Mutating a nanobody against a DUF1987 domain-containing protein

The target is a DUF1987 domain-containing protein from a Bacteroidota bacterium.

Target sequence: MEKAIYFDATEDTPKVVLDKEKMKFEISGRSLPEDAEKFYETALNWMRNYANEPSSFTDFNINLEYFNSGSVKQVLKILITLEKVVKNGGKVSITWFYNQDDELMEIKGQEIKSILKIPFHLKIIE

Starting nanobody, numbered sequentially along the chain: QVQLQESGGGLVQPGGSLRLSCAASGTTVRGKVLGWYRQAPGKERELVASIFSDDITYYAESVEGRFTISRDNVKNTLYLQMNSLKPEDTAMYYCRDFNSKSWGQGTQVTVSS

Here is the predicted structure of the unmutated complex.
């Protein structure tokens, strides 16, 4: 079992919580890392291992105020691991939060939803 | 009615290249979320590459660095450039329009000596 991940948010990088025992899965804040692949590498590897022996239910929350194009690619990779969670018998749900006035975040959420084959819910903040 | 027609598959030696085309009708490729899937015998259909409305691209780890997805809005066609092909790339390749949830009929790629 992989050790839980708890990365605090900074001005330019999001909070990341991946904790199987507490059933907490969250990426929130601002995602503007200079090297998105490097920033997300630990989280992606954690999710790949988790998907091999998942919990019965995984509720993954995405609450990003902004993210750059490199982050879009990495977040999608992380969310795609949840398709393997389903294949291995877990139930999943993704909630994509966005601010009412953030058309770009809403559009990206809809596009990611269209690619994924798992329950994906967009929720307005406020 | 959206229709997608794949072409460009064939038999190629390991290390070779192919370019797949997906001609669209009843829709435009401009501004759409599109992708390529593949299915090898006895396996599930898997996502190979996708392109977002703003041209951000995604690639499966197994093909990243070797395959390139692109679109031509004038020809209304989606492409998959496949370089450094391996026997493991042998599959039926399908074009997908995520907006309409449409599939093409597929084109066979076989990588064999």
């Amino acid at each position: 079992m992989e050790k839980a991940i708890y990365f605090d948010a900074t001005e330019d990088t999001p909070k990341v919580v991946l904790d199987k025992e507490k059933m907490k899965f969250e990426i929130s804040g601002r995602s503007l890392p200079e090297d998105a692949e490097k920033f997300y590498e630990t989280a992606l590897n954690w999710m790949r291992n988790y998907a091999n022996e998942p919990s019965s239910f995984t509720d993954f929350n995405i609450n990003l105020e902004y993210f750059n194009s490199g982050s879009v690619k990495q977040v999608l990779k992380i969310l795609i691991t949840l398709e393997k969670v389903v294949k291995n018998g877990g139930k999943v749900s993704i909630t994509w939060f966005y601010n009412q006035d953030d058309e770009l975040m809403e559009i990206k959420g809809q596009e990611i939803k269209s690619i994924l084959k798992i329950p994906f819910h967009l929720k307005i903040i406020e | 009615q959206v229709q997608l027609q794949e072409s460009g598959g064939g038999l190629v030696q390991p290390g070779g290249s192919l370019r797949l085309s997906c001609a669209a009708s009843g829709t435009t490729v401009r501004g759409k979320v599109l992708g390529w899937y593949r299915q090898a015998p006895g396996k599930e259909r898997e996502l190979v590459a996708s392109i977002f409305s703003d041209d951000i691209t995604y690639y499966a780890e197994s093909v990243e660095g070797r395959f390139t997805i692109s679109r031509d809005n004038v020809k209304n066609t989606l492409y998959l450039q496949m370089n450094s092909l391996k026997p493991e790339d042998t599959a039926m390749y399908y074009c997908r329009d995520f907006n309409s949830k449409s599939w093409g009929q597929g084109t066979q790629v076989t990588v064999s000596s």

All structures and binding outcomes here come from computational prediction, and none has been measured in an experiment.

1. S50T, in CDR2, is expected to enhance affinity. The nanobody's Ser50 only grazes Ile115 on a target helix, whereas Thr50 packs against it. Threonine keeps the hydroxyl and adds a methyl group, which probably fills a small gap beside that hydrophobic side chain. This mutant becomes the parent.

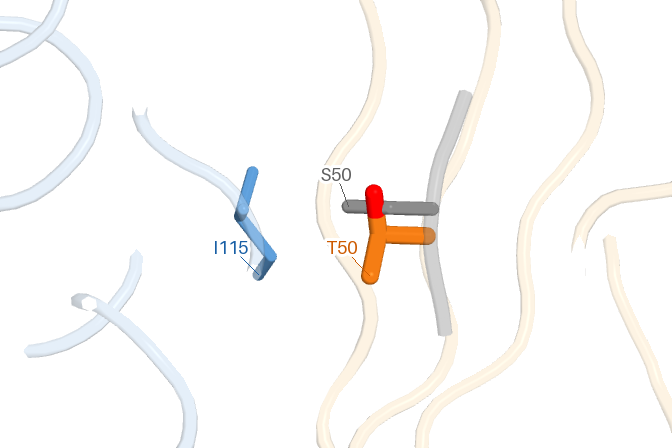
S50T beside target Ile115, with the old side chain in gray, the new one in orange and target residues in blue. Here and below, any dashes link polar atoms that lie close in one sampled model; only those that persist from model to model count as bonds in the text.

2. F52K, also in CDR2, gives a large predicted loss. The parent's Phe52 lies against target Val72, Leu76, Lys108, Glu111, Ile112 and Ile115, and with lysine there the complex cannot be modelled with confidence. A charged amine is presumably costly in such a hydrophobic setting, even with target Glu111 nearby.

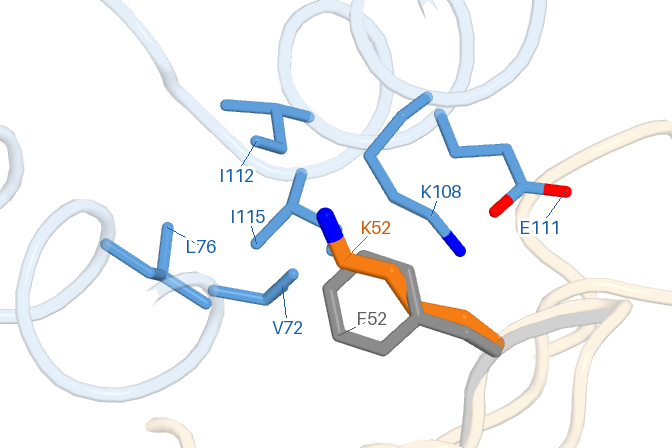
F52K, overlaid on the parent's pose, with target Val72, Leu76, Lys108, Glu111, Ile112 and Ile115.

3. D54G underperforms badly in silico. Asp54 in CDR2 forms a salt bridge with target Lys108, which glycine hardly reaches, and the nanobody's Phe52 also loses its packing on that lysine. The mutation removes an acid from beside target Glu111, but the bridge seems to be worth much more than that repulsion costs.

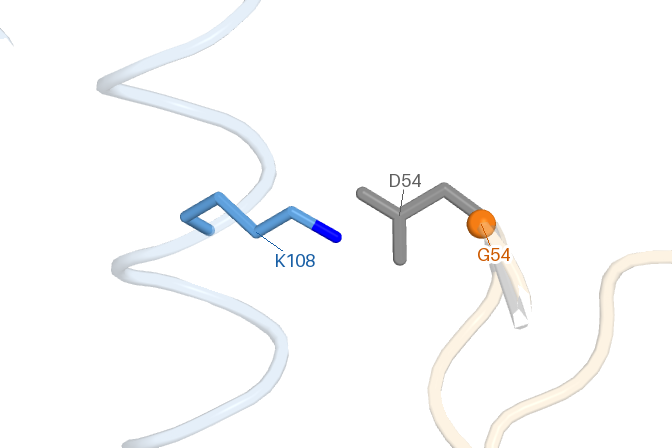
D54G next to target Lys108.

4. T50Q+I56L+Y58K is a much poorer predicted binder. These CDR2 positions all pack on the target in the parent: Thr50 on Ile115, Ile56 on Ser69 and Val72, and Tyr58 on Leu76, Lys77 and Ile80. The mutant has no reliable pose. Placing a lysine beside target Lys77 looks unfavorable, but this mutant cannot separate the three effects.

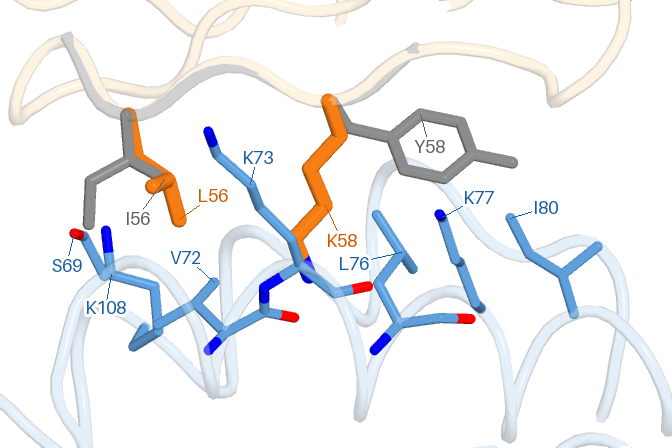
I56L and Y58K, overlaid on the parent's pose, with target residues including Ser69, Val72, Leu76, Lys77 and Ile80.

5. For T50I+F52Y+Y59L, all in CDR2, the predicted effect is strongly negative. In the parent, Thr50 and Phe52 share target Ile115, while Tyr59 just brushes target Lys77. No dependable complex emerges for the mutant. A larger residue at 50 and an added hydroxyl at 52 might crowd the same hydrophobic patch, though a contribution from position 59 cannot be excluded.

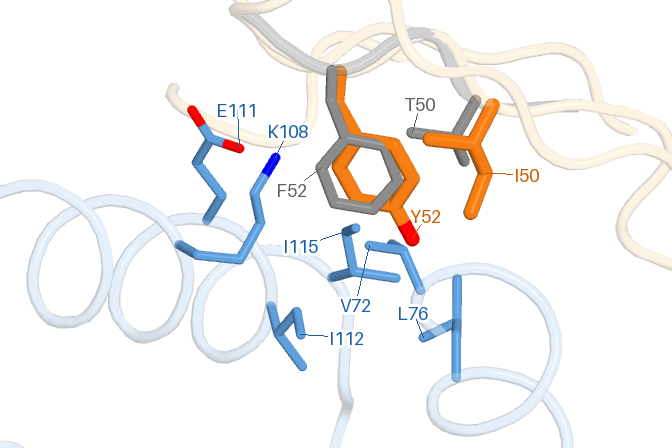
T50I and F52Y with target Val72, Leu76, Lys108, Glu111, Ile112 and Ile115.

6. Y58L is expected to reduce affinity sharply. Leucine packs on the same target residues as Tyr58, namely Leu76, Lys77 and Ile80. Elsewhere, however, the nanobody's Val33 in CDR1 loses its packing on target Ile115, and its Phe52 loses target Lys108. The broad ring may help seat the whole binding face in a way that a smaller hydrophobic group cannot.

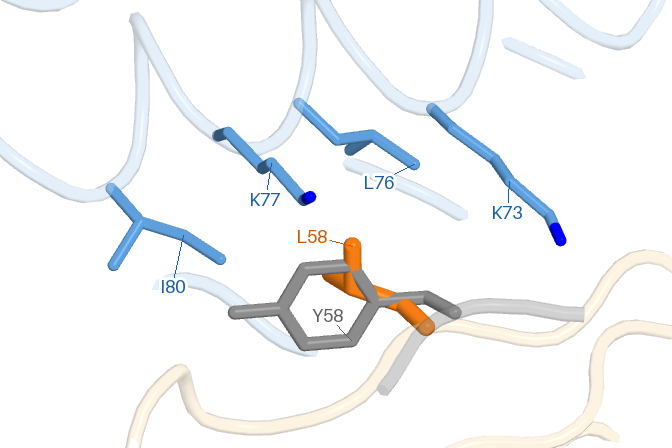
Y58L against target Lys73, Leu76, Lys77 and Ile80.

7. D54Q brings a large predicted loss. The nanobody gives up the salt bridge from Asp54 to target Lys108, and its placement becomes uncertain. Glutamine can still form hydrogen bonds, but a longer, neutral side chain is apparently no substitute for the carboxylate.

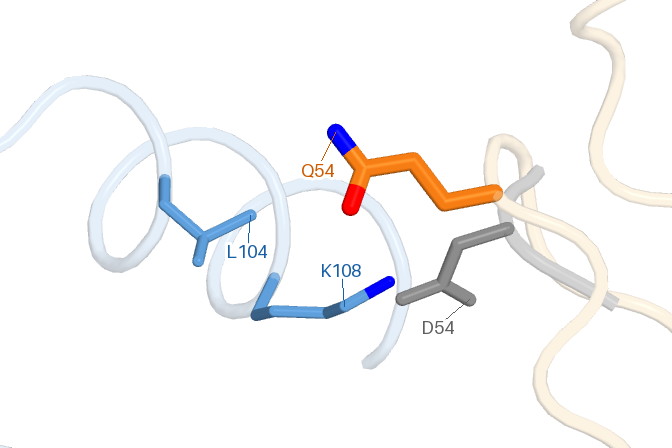
D54Q near target Leu104 and Lys108.

8. V33L+T50L+F98K underperforms the parent in silico. Both leucines keep their predecessors' target partners, Glu111 and Ile115 for position 33 and Ile115 for position 50. In CDR3, Phe98 packs on target Ser114 and Ile115, while Lys98 keeps only Ser114 and adds a hydrogen bond to its backbone. The nanobody's Ser53 gains a backbone hydrogen bond to target Glu111, but its Phe52 loses target Ile112. Lost hydrophobic packing may outweigh the new bonds, although no single mutation can be blamed.

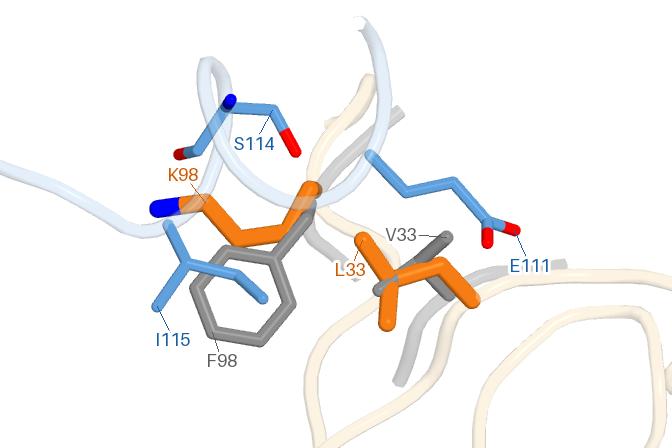
V33L and F98K with target Glu111, Ser114 and Ile115.

9. Y58N makes a far poorer predicted binder. Asparagine retains packing on target Leu76 and Lys77 and hydrogen bonds to the lysine, as the backbone of the nanobody's Tyr59 now does too. It no longer packs on target Ile80, however. Together with Y58L, this suggests that neither polar contacts nor aliphatic packing can replace the tyrosine ring.

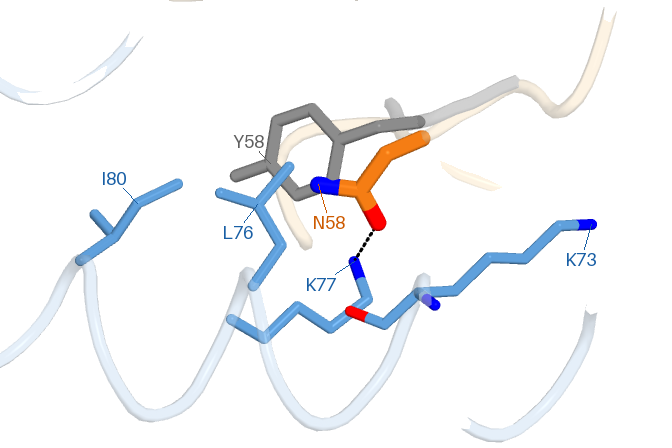
Y58N against target Lys73, Leu76, Lys77 and Ile80.

10. I56V has a strongly negative predicted effect. The parent's Ile56 packs on target Ser69 and Val72, while valine, one carbon shorter, keeps only Ser69. That is a heavy penalty for a conservative mutation, and it suggests that reaching the hydrophobic target Val72 is an important job of this position.

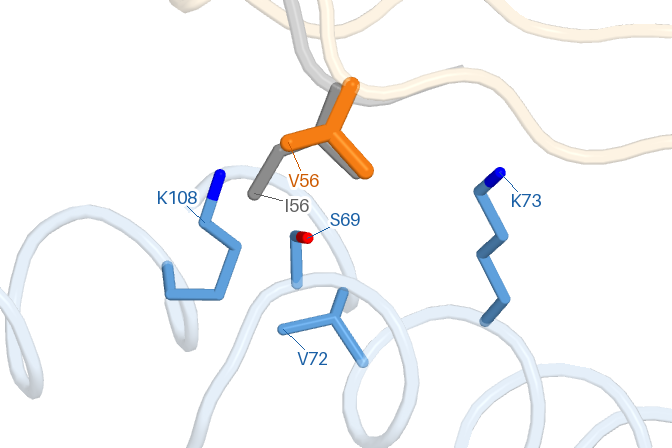
I56V with target Ser69, Val72, Lys73 and Lys108.

11. With D54R, affinity is expected to fall steeply. Arginine could in principle pair with target Glu111, but it replaces the Asp54 salt bridge with a positive charge near target Lys108, and no trustworthy pose results. The lysine appears to dictate which charge belongs here.

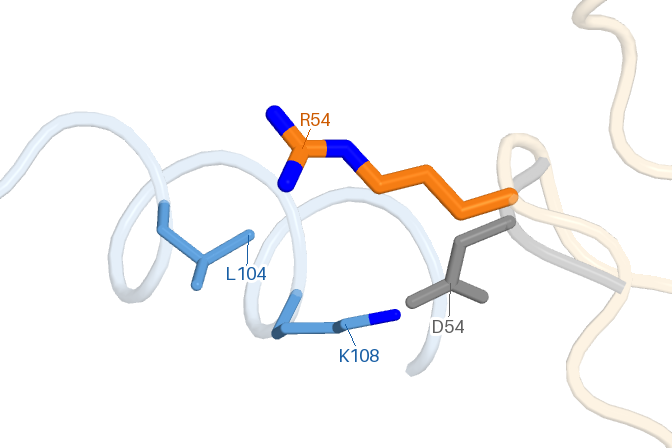
D54R near target Leu104 and Lys108.

12. F52V+D54Q+F98I falls far below the parent in silico. It shrinks both phenylalanines that pack on target Ile115 and removes the bridge to target Lys108, leaving the binding mode unresolved. D54Q alone already gives a large predicted loss, so this mutant says little about valine at 52 or isoleucine at 98.

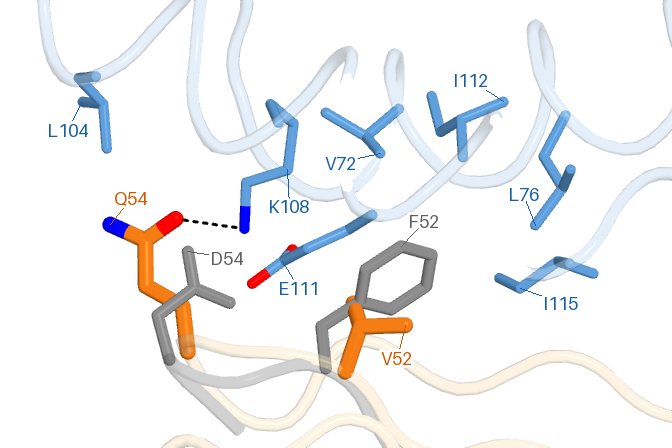
F52V and D54Q with target residues including Val72, Leu76, Lys108, Glu111, Ile112 and Ile115.

13. S53A, in CDR2, is a predicted loss. The nanobody's Ser53 hydrogen bonds to target Glu111, whereas alanine has no hydroxyl to offer and makes only slight contact. That bond seems useful, though losing it costs less than losing the salt bridge next door.

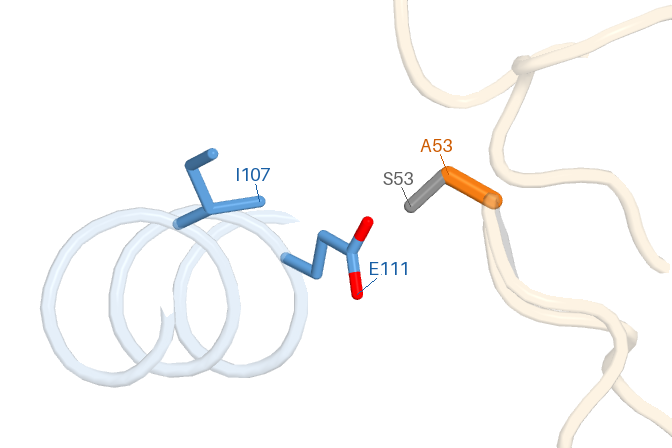
S53A beside target Ile107 and Glu111.

14. Y58E is expected to reduce affinity greatly. An acid might seem suited to target Lys73 and Lys77, but the mutant cannot be placed on the target with any certainty. Tyr58 also covers target Leu76 and Ile80, and a carboxylate is probably a poor partner for those nonpolar side chains.

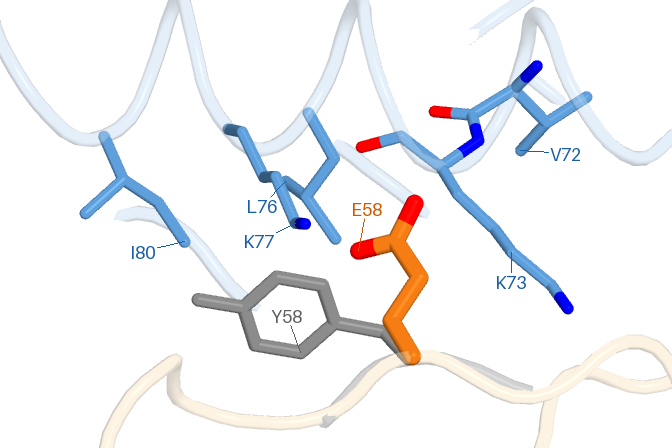
Y58E, overlaid on the parent's pose, with target Val72, Lys73, Leu76, Lys77 and Ile80.

15. The predicted effect of D54T is strongly negative, again without a reliable pose. Threonine is close to aspartate in size but cannot form a salt bridge with target Lys108. Glycine, glutamine, arginine and threonine differ widely, and the simplest reading of their shared result is that all lack the negative charge.

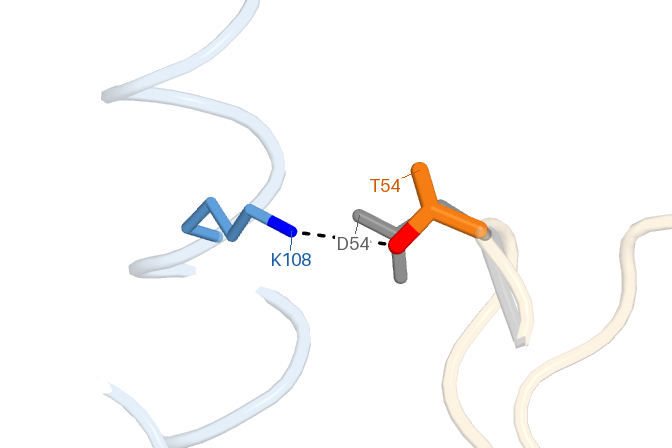
D54T next to target Lys108.

16. R30S+F52L+F98Q outperforms the parent in silico. Position 30, in CDR1, has no persistent target contact as either arginine or serine. Leu52 only skims target Val72, Lys108, Glu111 and Ile115, much less than Phe52 does, while Gln98 preserves the packing of Phe98 on target Ser114 and Ile115. The contacts do not explain the improvement, and no one mutation can take the credit. They do show that neither phenylalanine is indispensable in this combination. All three mutations pass into the new parent.

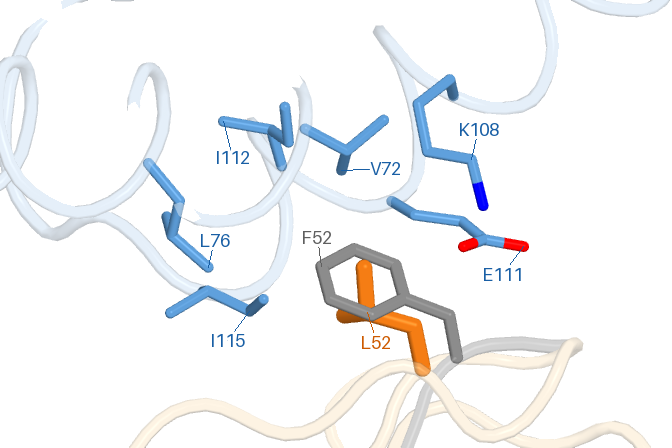
F52L among target Val72, Leu76, Lys108, Glu111, Ile112 and Ile115.

17. R96Y, in CDR3, yields a poorer predicted binder. The parent's Arg96 lightly touches target Ser114, whereas tyrosine makes no lasting contact, and the nanobody's Gln98 loses its packing on target Ile115. The arginine may therefore act indirectly, by holding CDR3 in a useful conformation.

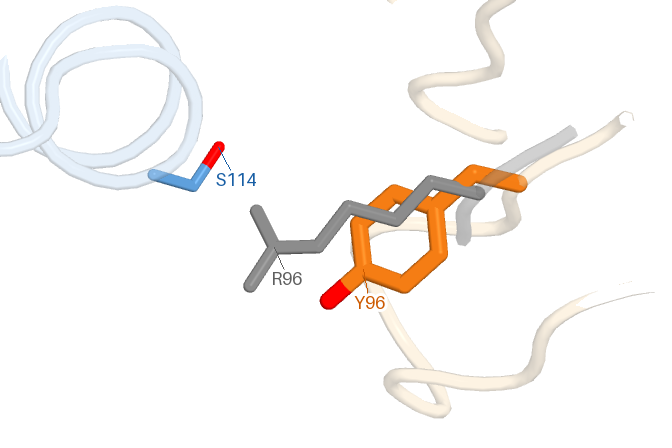
R96Y near target Ser114.

18. Y58K, now on its own, gives a large predicted loss and an uncertain pose. It removes the nanobody's ring from target Leu76, Lys77 and Ile80 and probably brings like charges together at Lys77. This mutation could be enough to account for mutant 4, although the parent has changed since then.

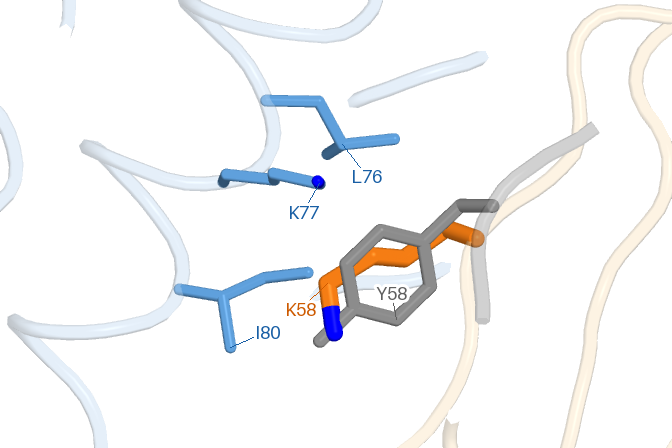
Y58K, overlaid on the parent's pose, with target Leu76, Lys77 and Ile80.

19. N99K, in CDR3, is a predicted gain. Asn99 has no regular contact with the target, while lysine just reaches target Ser114, and the nanobody's Ile56 adds packing on target Lys73. Longer-range attraction to target Glu111 or a small shift in seating may help, but no new salt bridge from Lys99 is seen. The mutation is kept.

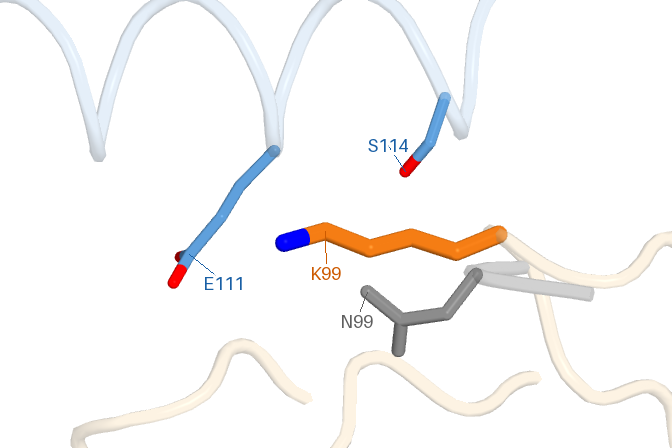
N99K near target Glu111 and Ser114.

The best design is mutant 19, which carries R30S+S50T+F52L+F98Q+N99K. It is a far better predicted binder than the starting nanobody, and its interface is modelled with confidence.

Final sequence: QVQLQESGGGLVQPGGSLRLSCAASGTTVSGKVLGWYRQAPGKERELVATILSDDITYYAESVEGRFTISRDNVKNTLYLQMNSLKPEDTAMYYCRDQKSKSWGQGTQVTVSS

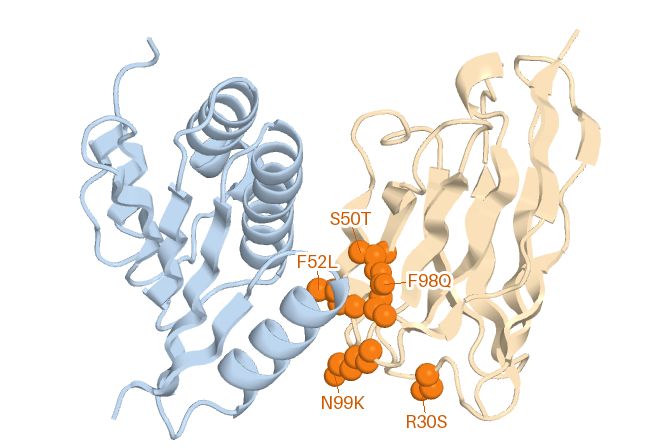
The whole final complex, with the target in pale blue, the nanobody in pale orange and side chains that differ from the start as orange spheres.

On this helical target surface, the predictions favor a binder whose CDR2 combines close hydrophobic packing with a few well-placed polar groups. The clearest preferences are for tyrosine at nanobody position 58, lying across target Leu76, Lys77 and Ile80; aspartate at 54, paired with target Lys108; and isoleucine at 56, long enough to reach target Val72. Serine at 53 supplies a useful hydrogen bond to target Glu111. Other aromatics at 58 and glutamate at 54 remain untested.

Around target Ile115, modest side chains appear sufficient. The nanobody's Val33 and Thr50 pack there, and its Gln98 covers both Ile115 and Ser114. Position 52 accepts phenylalanine or, alongside the other mutations of mutant 16, leucine. At the edge of the interface, the predictions prefer arginine to tyrosine at 96 and lysine to asparagine at 99. Two framework acids, never mutated here, complete the modelled interface: Glu61 pairs with target Arg48, and Glu64 with target Lys73 and Lys77.

The predictions argue against lysine at nanobody position 52, loss of the acid at 54, a shorter side chain at 56, and trading the ring at 58 for an aliphatic, small polar or charged group. They also give no support to enlarging position 50 beyond threonine, though that is tested only in combinations. Extra hydrogen bonds do not appear to make up for lost hydrophobic packing on this target.